# Fitting a minibinder to a Clp protease subunit

A surface that mixes exposed backbone, oily side chains and charges poses a chemical problem: a binder must cover the hydrophobic parts without stranding polar groups away from water. The site on this ATP-dependent Clp protease proteolytic subunit, from unclassified Phycodnaviridae, is such a surface. The binder is a 92-residue miniprotein that meets it with a strand and three helices.

All structures and effects on binding described here are computed, not measured. Each mutant is built on and compared with the reference, the best design so far.

Target sequence: MSDDECMIESYDNSRVIGNEIIYFGEISESNILDFLERFKRLENELLKKALEHDGSKPTIKVIINSAGGDLFAGIAAMNILEKSKVKIITEAQGECCSAATFLLLAGSERRMGESAFVLIHQIASGEFWGKFEELKNEFKCCSKLMSHIKDIYRSRTTIPDRMFKKMMKKDIYVNSKECIKYGIVHEIA

Starting binder: GLRITIEASKASPSIQEAKRMIQLIRDYARENGKPEITIEESENDYEITYRMRMTMNDLSDIEQYIEDKGYIELAQVVFYIIFMLILQANNQ

Structure prediction before any mutation:
Amino acid sequence: MSDDECMIESYDNSRVIGNEIIYFGEISESNILDFLERFKRLENELLKKALEHDGSKPTIKVIINSAGGDLFAGIAAMNILEKSKVKIITEAQGECCSAATFLLLAGSERRMGESAFVLIHQIASGEFWGKFEELKNEFKCCSKLMSHIKDIYRSRTTIPDRMFKKMMKKDIYVNSKECIKYGIVHEIA
Amino acid sequence: GLRITIEASKASPSIQEAKRMIQLIRDYARENGKPEITIEESENDYEITYRMRMTMNDLSDIEQYIEDKGYIELAQVVFYIIFMLILQANNQ
Repeated sequence: MSDDECMIESYDNSRVIGNEIIYFGEISESNILDFLERFKRLENELLKKALEHDGSKPTIKVIINSAGGDLFAGIAAMNILEKSKVKIITEAQGECCSAATFLLLAGSERRMGESAFVLIHQIASGEFWGKFEELKNEFKCCSKLMSHIKDIYRSRTTIPDRMFKKMMKKDIYVNSKECIKYGIVHEIA
Repeated sequence: GLRITIEASKASPSIQEAKRMIQLIRDYARENGKPEITIEESENDYEITYRMRMTMNDLSDIEQYIEDKGYIELAQVVFYIIFMLILQANNQ
């Protein structure tokens, strides 16, 4: 075994410490799968302990620092965490951008560090290719997904529709005070 | 910056809408003094290809400009391009 293979195996985007899971880095299918495995193990342990004691509802805190990544990996994590029988607290501590915001939104209590920020999307560079005669139909086919993304934020935050459209179209950094104002988080950690 | 390539079939009934969209983008760039917005046009026997460069803020402002001019369906095309660029950025 090479030292490089050992280093790769020891680097995890998520780690469990007590009742907390720290998620650091890209939202990808593989990173989310690893995170969910750790989450399910911790969830099961805490639920067993709760049954053995006084039946109090256990809590898992997820600490997030991520620029985002795979949209549907983020949504899948949110859906799974929201169905958990443990109380989920989510906390953004550095950046929480794009697909990572769905992990933040999964918390029934949501927090962020005073100096942390949220960015609904981030586009520094990119390439698009398309055939014009297909674009109107492609918009119609994607309009349900676009509406669904809006509904995820609308049902969980108080972001006004006009501000959300701006946040989707431009790189608008949302600081901790603004995140409170818009209901993206509930308190400063 | 963004690199946006739009191919338009010369035989398509939508070719005039494609040309209108490009003209609106050129009008926006001229009216607002945006030298970073470039549009290169080339064609073969079947298609016209528009290769554009701009910032994301430019693209967002262009979408609003087209909508304000009353071209709602063309504004939707531009917004779709914005949305697809957002999805690609999330998959980096």

## 1. What do p.Tyr80Leu, p.Ile81Gly and p.Asn90Leu do in helix 3?

Predicted binding is weaker, so the starting design remains the reference. Leu80 still touches the target's Leu135, Phe139 and Cys142, but gives up tyrosine's contact with Phe128 and hydrogen bond to Glu138. Gly81 hardly reaches target Phe128, and Leu90 loses hydrogen bonds to target Gly69, Asp70 and Ser98. Any of these losses could be responsible.

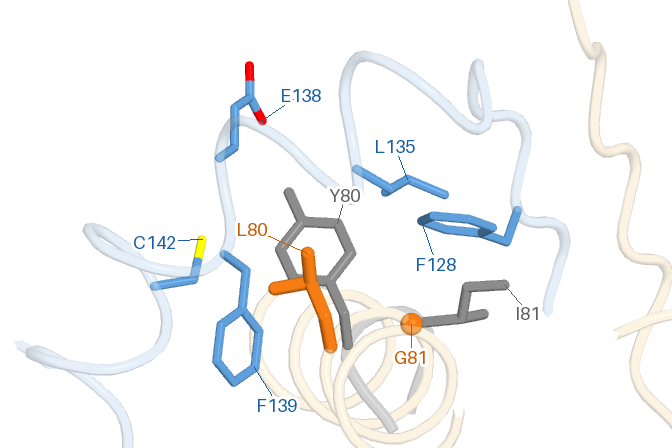
p.Tyr80Leu and p.Ile81Gly near target Phe128, Leu135 and Phe139, with old side chains gray, new ones orange and target residues blue. Throughout, dashed lines are the polar contacts of just the one model drawn; the discussion ignores those that don't recur across predictions.

## 2. How does p.Ser14Gly affect helix 1?

The score is essentially unchanged, and the reference stays. Serine rests against the target's Phe132, which glycine only grazes. That small contact seems to contribute little.

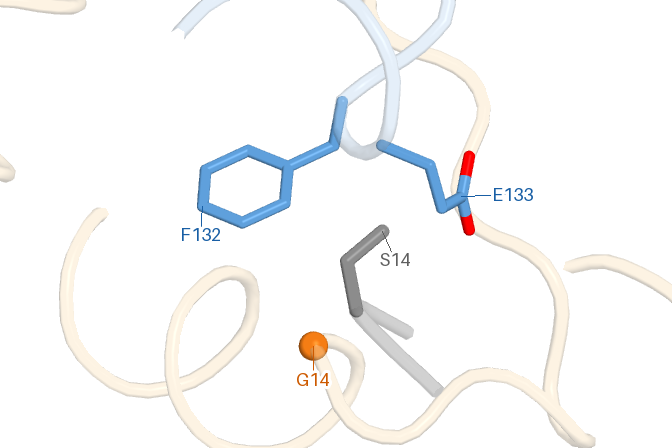
p.Ser14Gly beside target Phe132 and Glu133.

## 3. What follows from p.Ala18Leu with p.Glu63Lys?

This mutant is inferior by the score and is dropped. In helix 1, Leu18 touches the target's Phe132 just as alanine does. In helix 2, Lys63 forfeits glutamate's salt bridge to target Lys169, and bridges to target Lys170 and Lys136 also disappear. A positive charge facing lysine is a plausible cost, though the bulkier leucine may contribute.

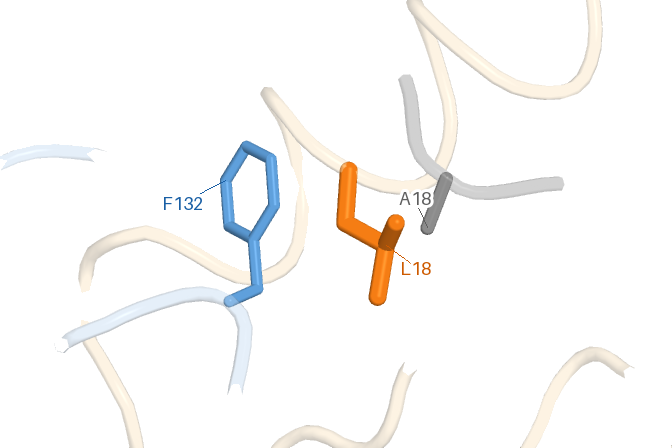
p.Ala18Leu beside target Phe132.

## 4. How do p.Met21Asn, p.Glu63Pro and p.Gln64Asn fare?

They weaken predicted binding and are not kept. Asn21 in helix 1 offers the target's Phe132 a polar amide in place of oily methionine. Pro63 loses the salt bridge to target Lys169 and may strain helix 2, since proline lacks a backbone NH. Position 64 is marginal to the interface before and after. The effects cannot be separated.

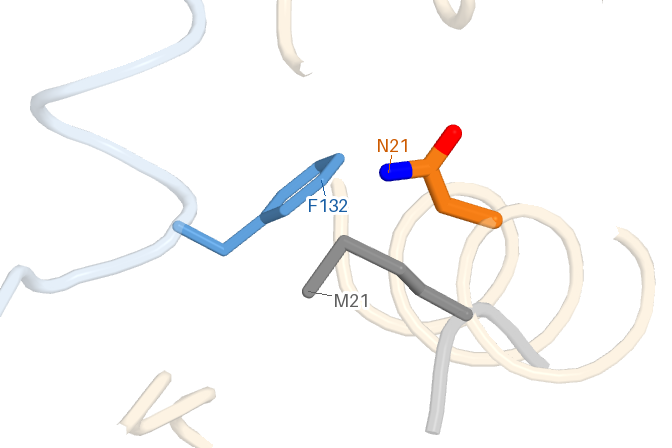
p.Met21Asn beside target Phe132.

## 5. What happens with p.Glu73Asp and p.Phe79His?

Binding is predicted to be weaker, leaving the reference in place. Both swaps lie in helix 3. Aspartate keeps the charge at 73 but appears too short to hold the salt bridge to target Lys136. His79 retains target Met146 and trades Lys169 for Phe139, while the binder's neighbouring Tyr80 loses its hydrogen bond to target Glu138.

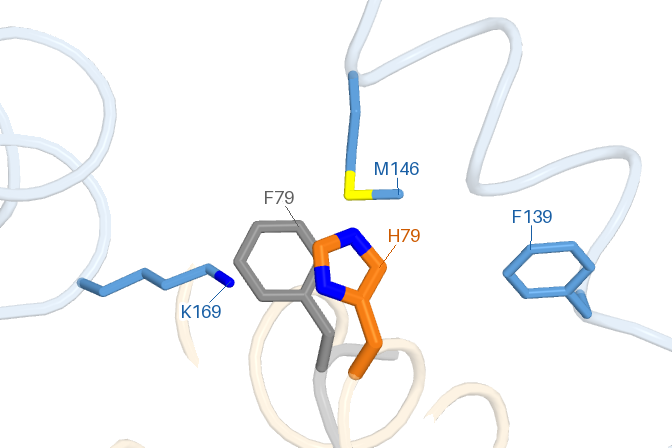
p.Phe79His among target Phe139, Met146 and Lys169.

## 6. What is the effect of p.Leu2Phe, p.Leu74Tyr and p.Tyr80Arg?

The combination is inferior by the score and is discarded. On the binder's strand, Phe2 extends its reach to target Ile123 and Ala124. In helix 3, however, Tyr74 loses leucine's contact with target Phe132. Arg80 hydrogen-bonds to the backbone of target Leu135 and Lys136 but abandons most of tyrosine's packing, which these new bonds may be unable to replace.

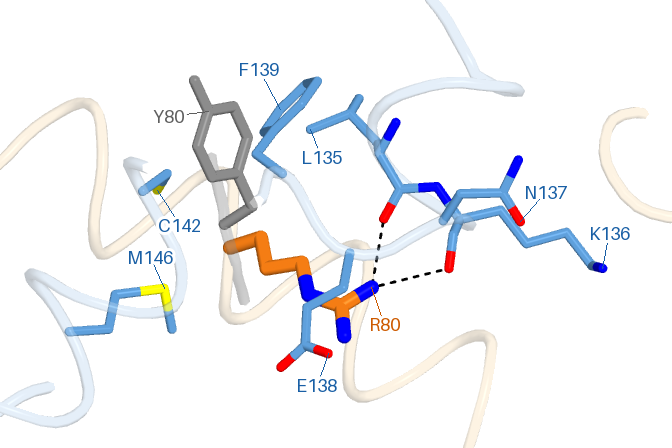
p.Tyr80Arg near target Leu135, Lys136, Glu138 and Phe139.

## 7. What comes of p.Phe79Glu, p.Ala89Gly and p.Asn90Ser?

Predicted binding is stronger, and all three helix 3 swaps enter the reference. Glu79 still lies against the target's Met146, leaves Lys169, touches Phe139 and forms a salt bridge with Lys150. Ser90 preserves hydrogen bonds to target Gly69 and Ser98, while position 89 makes little contact in either form. The new charge pair is an attractive explanation, but no swap is tested alone.

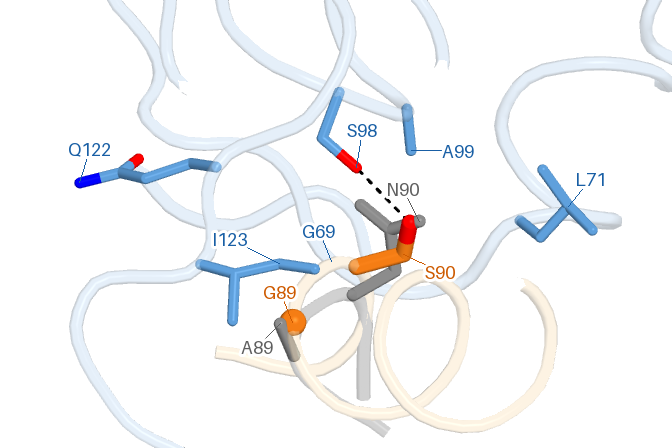
p.Asn90Ser and p.Ala89Gly near target Gly69, Ser98 and Gln122.

## 8. How does the binder respond to p.Arg3Lys and p.Glu63Arg?

Its predicted binding weakens, so neither swap is retained. Lys3 maintains the strand's backbone pairing with target Gly126 and Phe128 but loses arginine's salt bridge to Glu127. In helix 2, Arg63 puts a positive charge close to target Lys169, probably turning attraction into repulsion. Either change could account for the decline.

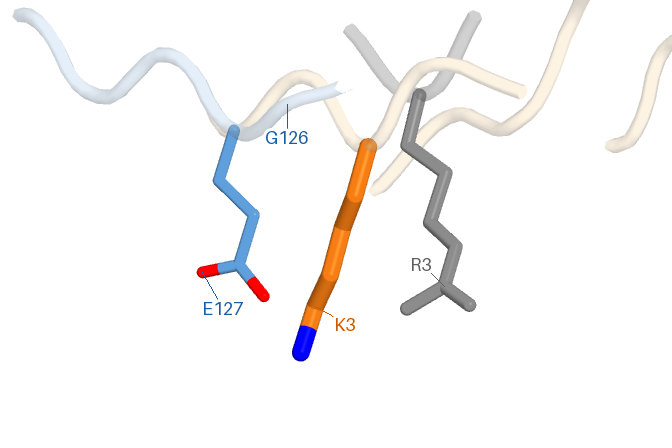
p.Arg3Lys beside target Gly126 and Glu127.

## 9. What does p.Ser60Gly do in helix 2?

It is superior by the score and joins the reference. Serine hydrogen-bonds to the backbone of target Lys169 and touches Lys170, whereas glycine scarcely meets either. Nearby, though, the binder's Met56 gains contact with target His121, Asn57 bonds to the backbone of target Asp171, and Asp61 packs against target Lys170. Removing the side chain may let the helix settle more comfortably against this loop.

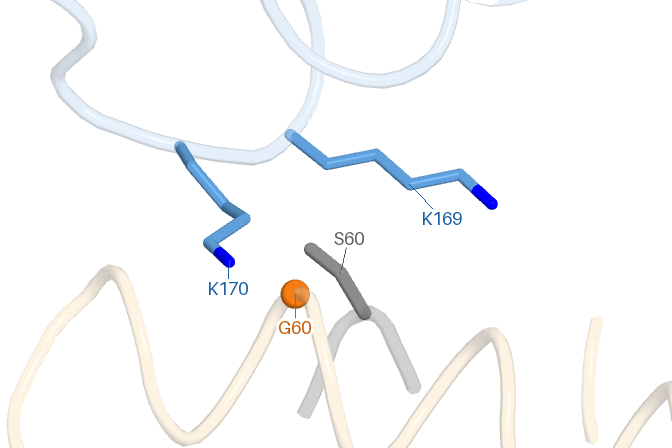
p.Ser60Gly beside target Lys169 and Lys170.

## 10. What changes with p.Phe83Thr?

Predicted binding is weaker, and phenylalanine stays. Its ring projects from helix 3 onto the target's Leu145, Met146 and Ile149. Threonine reaches only Cys142 and Met146. Since this swap comes alone, it suggests that the hydrophobic patch needs a large nonpolar partner.

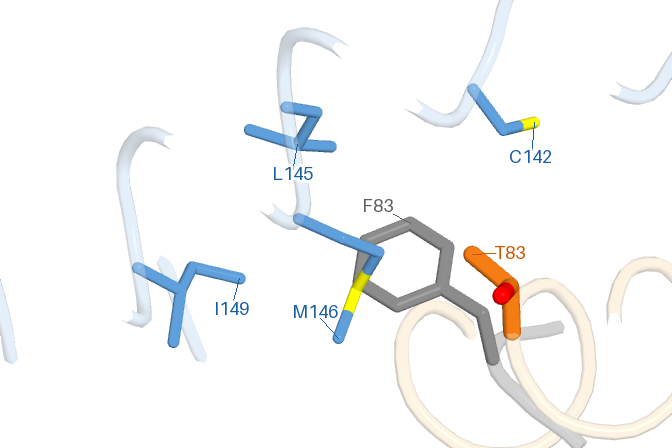
p.Phe83Thr among target Cys142, Leu145, Met146 and Ile149.

## 11. Where do p.Ser14Asp and p.Leu85Met leave the design?

It stays about level by the score, and the reference is unchanged. Asp14 in helix 1 touches the target's Phe132 as serine does. Met85 in helix 3 covers the same stretch of target strand as leucine, Gly126 to Phe128, so the two hydrophobic side chains appear to do similar work.

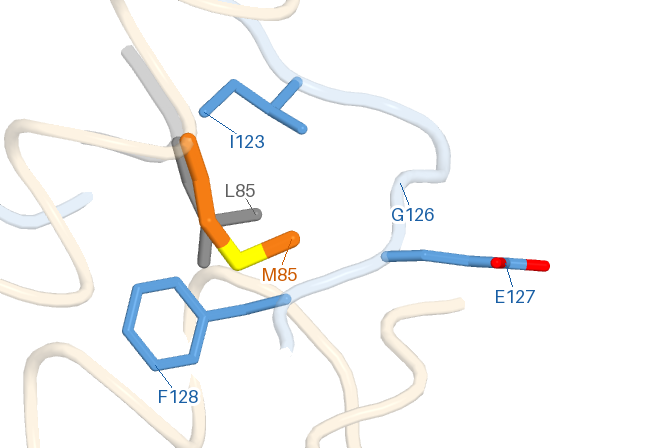
p.Leu85Met near target Gly126, Glu127 and Phe128.

## 12. What is the result of p.Glu63Ser?

Predicted binding holds steady, and the swap is not adopted. Serine replaces the salt bridge to target Lys169 with a hydrogen bond, while the binder's Glu67, a turn along helix 2, takes over the charge pairing. A negative charge at 63 therefore seems dispensable. The earlier mutants with lysine, arginine or proline there may suffer from repulsion, helix strain or their accompanying swaps.

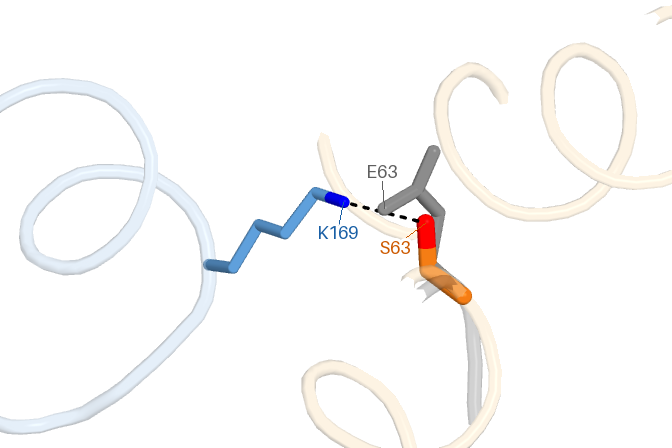
p.Glu63Ser beside target Lys169.

## 13. How does p.Tyr80Asn affect helix 3?

The mutant is inferior by the score and is set aside. Tyrosine nestles among the target's Phe128, Leu135, Glu138, Phe139 and Cys142. Asparagine exchanges all that packing for a hydrogen bond to the Leu135 backbone. This lone swap points to a need for a broad ring, consistent with the mutants carrying leucine or arginine here.

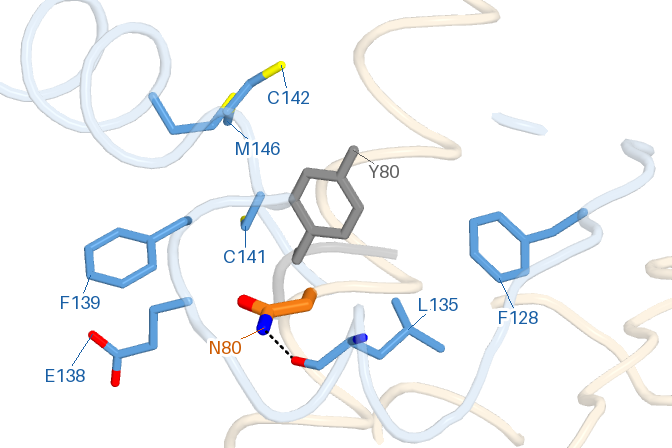
p.Tyr80Asn among target Phe128, Leu135, Glu138, Phe139 and Cys142.

## 14. What do p.Ile6Val and p.Ser9Asp do on the strand?

They leave predicted binding much the same and are not carried forward. The shorter Val6 keeps the target's Phe132 but loses Phe128. Asp9 preserves a backbone hydrogen bond to target Glu133 and adds contact with it, with no evident net penalty for bringing two acids together.

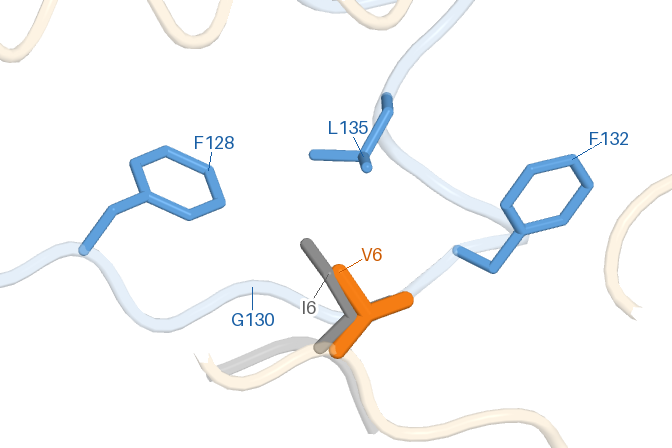
p.Ile6Val between target Phe128 and Phe132.

## 15. What happens at the end of helix 3 with p.Ser90Thr?

The score hardly moves, so serine remains. In the current reference it makes backbone hydrogen bonds with the target's Gly69 and Asp70 and touches Leu71. Threonine instead bonds to the backbone of target Ala67 and rests against Gln122. The helix tip apparently has more than one comparable arrangement.

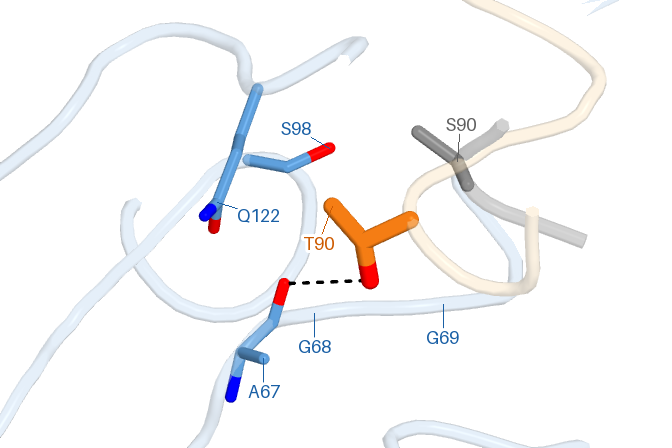
p.Ser90Thr near target Ala67, Gly69 and Gln122, with the old binder superimposed on the new pose.

## 16. How do p.Ser14Ala and p.Glu17Asn fare in helix 1?

Predicted binding is about equal, and the reference stands. Both new residues still touch the target's Phe132, although Asn17 loses glutamate's salt bridge to Lys136. That bridge seems expendable, perhaps because water competes for exposed charges. Position 14 has now held glycine, aspartate and alanine without a clear effect.

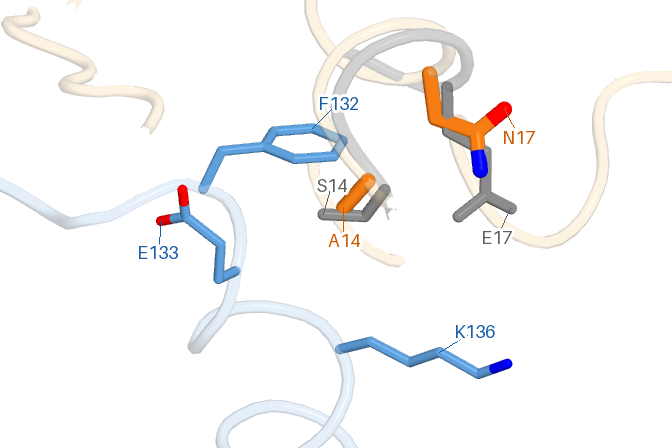
p.Ser14Ala and p.Glu17Asn near target Phe132, Glu133 and Lys136.

## 17. What does p.Ile6Val do on its own?

It makes no clear difference by the score, and isoleucine is kept. Valine again loses the target's Phe128 while holding Phe132. Both side chains are branched and well suited to strands, and other binder residues also cover Phe128, which may explain the tolerance.

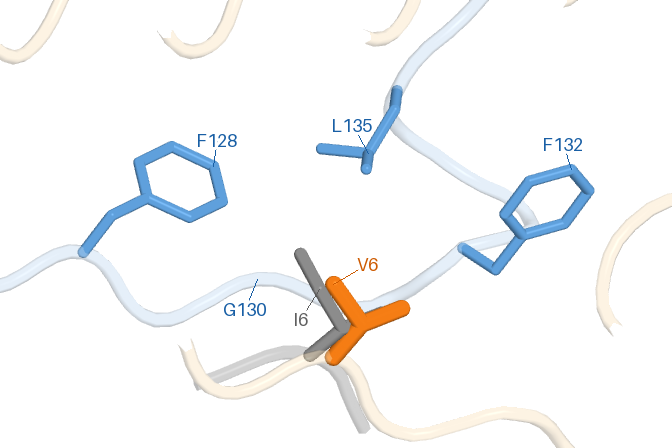
p.Ile6Val alone, near target Phe128 and Phe132.

## 18. What follows from p.Met56Ser with p.Ile82Arg?

The pair strengthens predicted binding and enters the reference. In helix 2, Ser56 gives up methionine's contact with target His121 but stays against Ile123 and hydrogen-bonds to its backbone. In helix 3, isoleucine only brushes target Met168, whereas Arg82 bonds to that residue's backbone and lies along Lys169. The binder's Glu67 also replaces Glu63 as the salt-bridge partner of target Lys169. Satisfying exposed backbone may explain the gain, though neither swap can claim it alone.

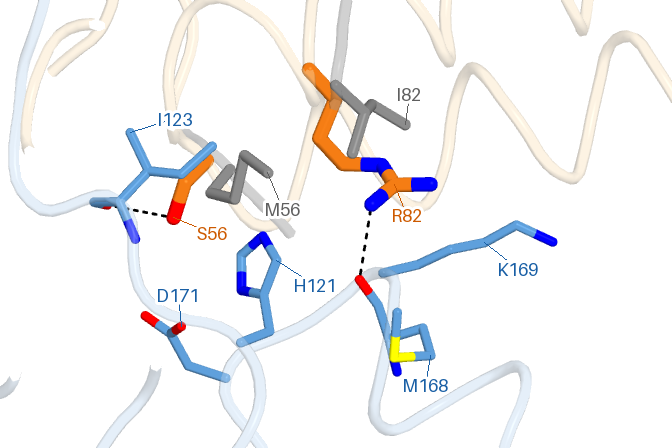
p.Met56Ser and p.Ile82Arg near target His121, Ile123, Met168 and Lys169.

## What does this target want from a binder?

The best design carries p.Met56Ser, p.Ser60Gly, p.Phe79Glu, p.Ile82Arg, p.Ala89Gly and p.Asn90Ser. It is far superior to the start by the score, and its interface is predicted with confidence.

Final binder: GLRITIEASKASPSIQEAKRMIQLIRDYARENGKPEITIEESENDYEITYRMRMTSNDLGDIEQYIEDKGYIELAQVVEYIRFMLILQGSNQ

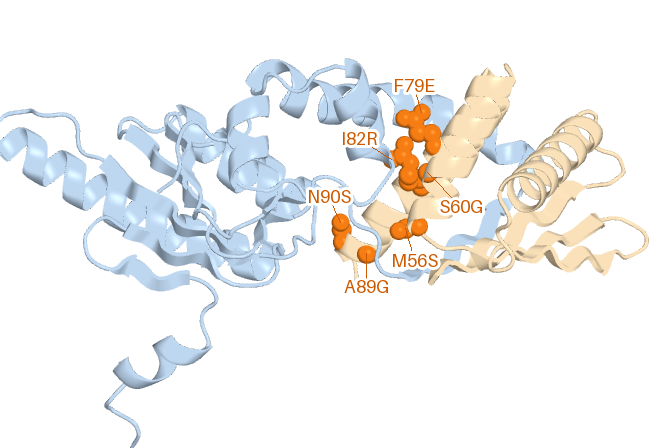
The final complex, with the target pale blue, the binder pale orange and side chains that differ from the start shown as orange spheres.

The predictions favor large aromatic side chains on helix 3: Tyr80 among the target's Phe128, Leu135 and Phe139, and Phe83 against its Leu145, Met146 and Ile149. Binder strand residues 1 to 7 pair with the target backbone from Gly126 to Phe132 throughout, although the value of that pairing is not tested directly.

Around this core, the predictions favor glycine at binder position 60. With support only from combined swaps, they also favor an acid at 79 facing target Lys150, small residues at 89 and 90, and hydrogen-bond donors at 56 and 82 for the backbone of target Ile123 and Met168. Binder positions 6, 9, 14, 17 and 85 tolerate the substitutions tried.

The clearest thing to avoid is a small polar residue at binder position 80 or 83. More tentatively, the predictions disfavor proline or a positive charge at 63, opposite target Lys169, where glutamate and serine both serve.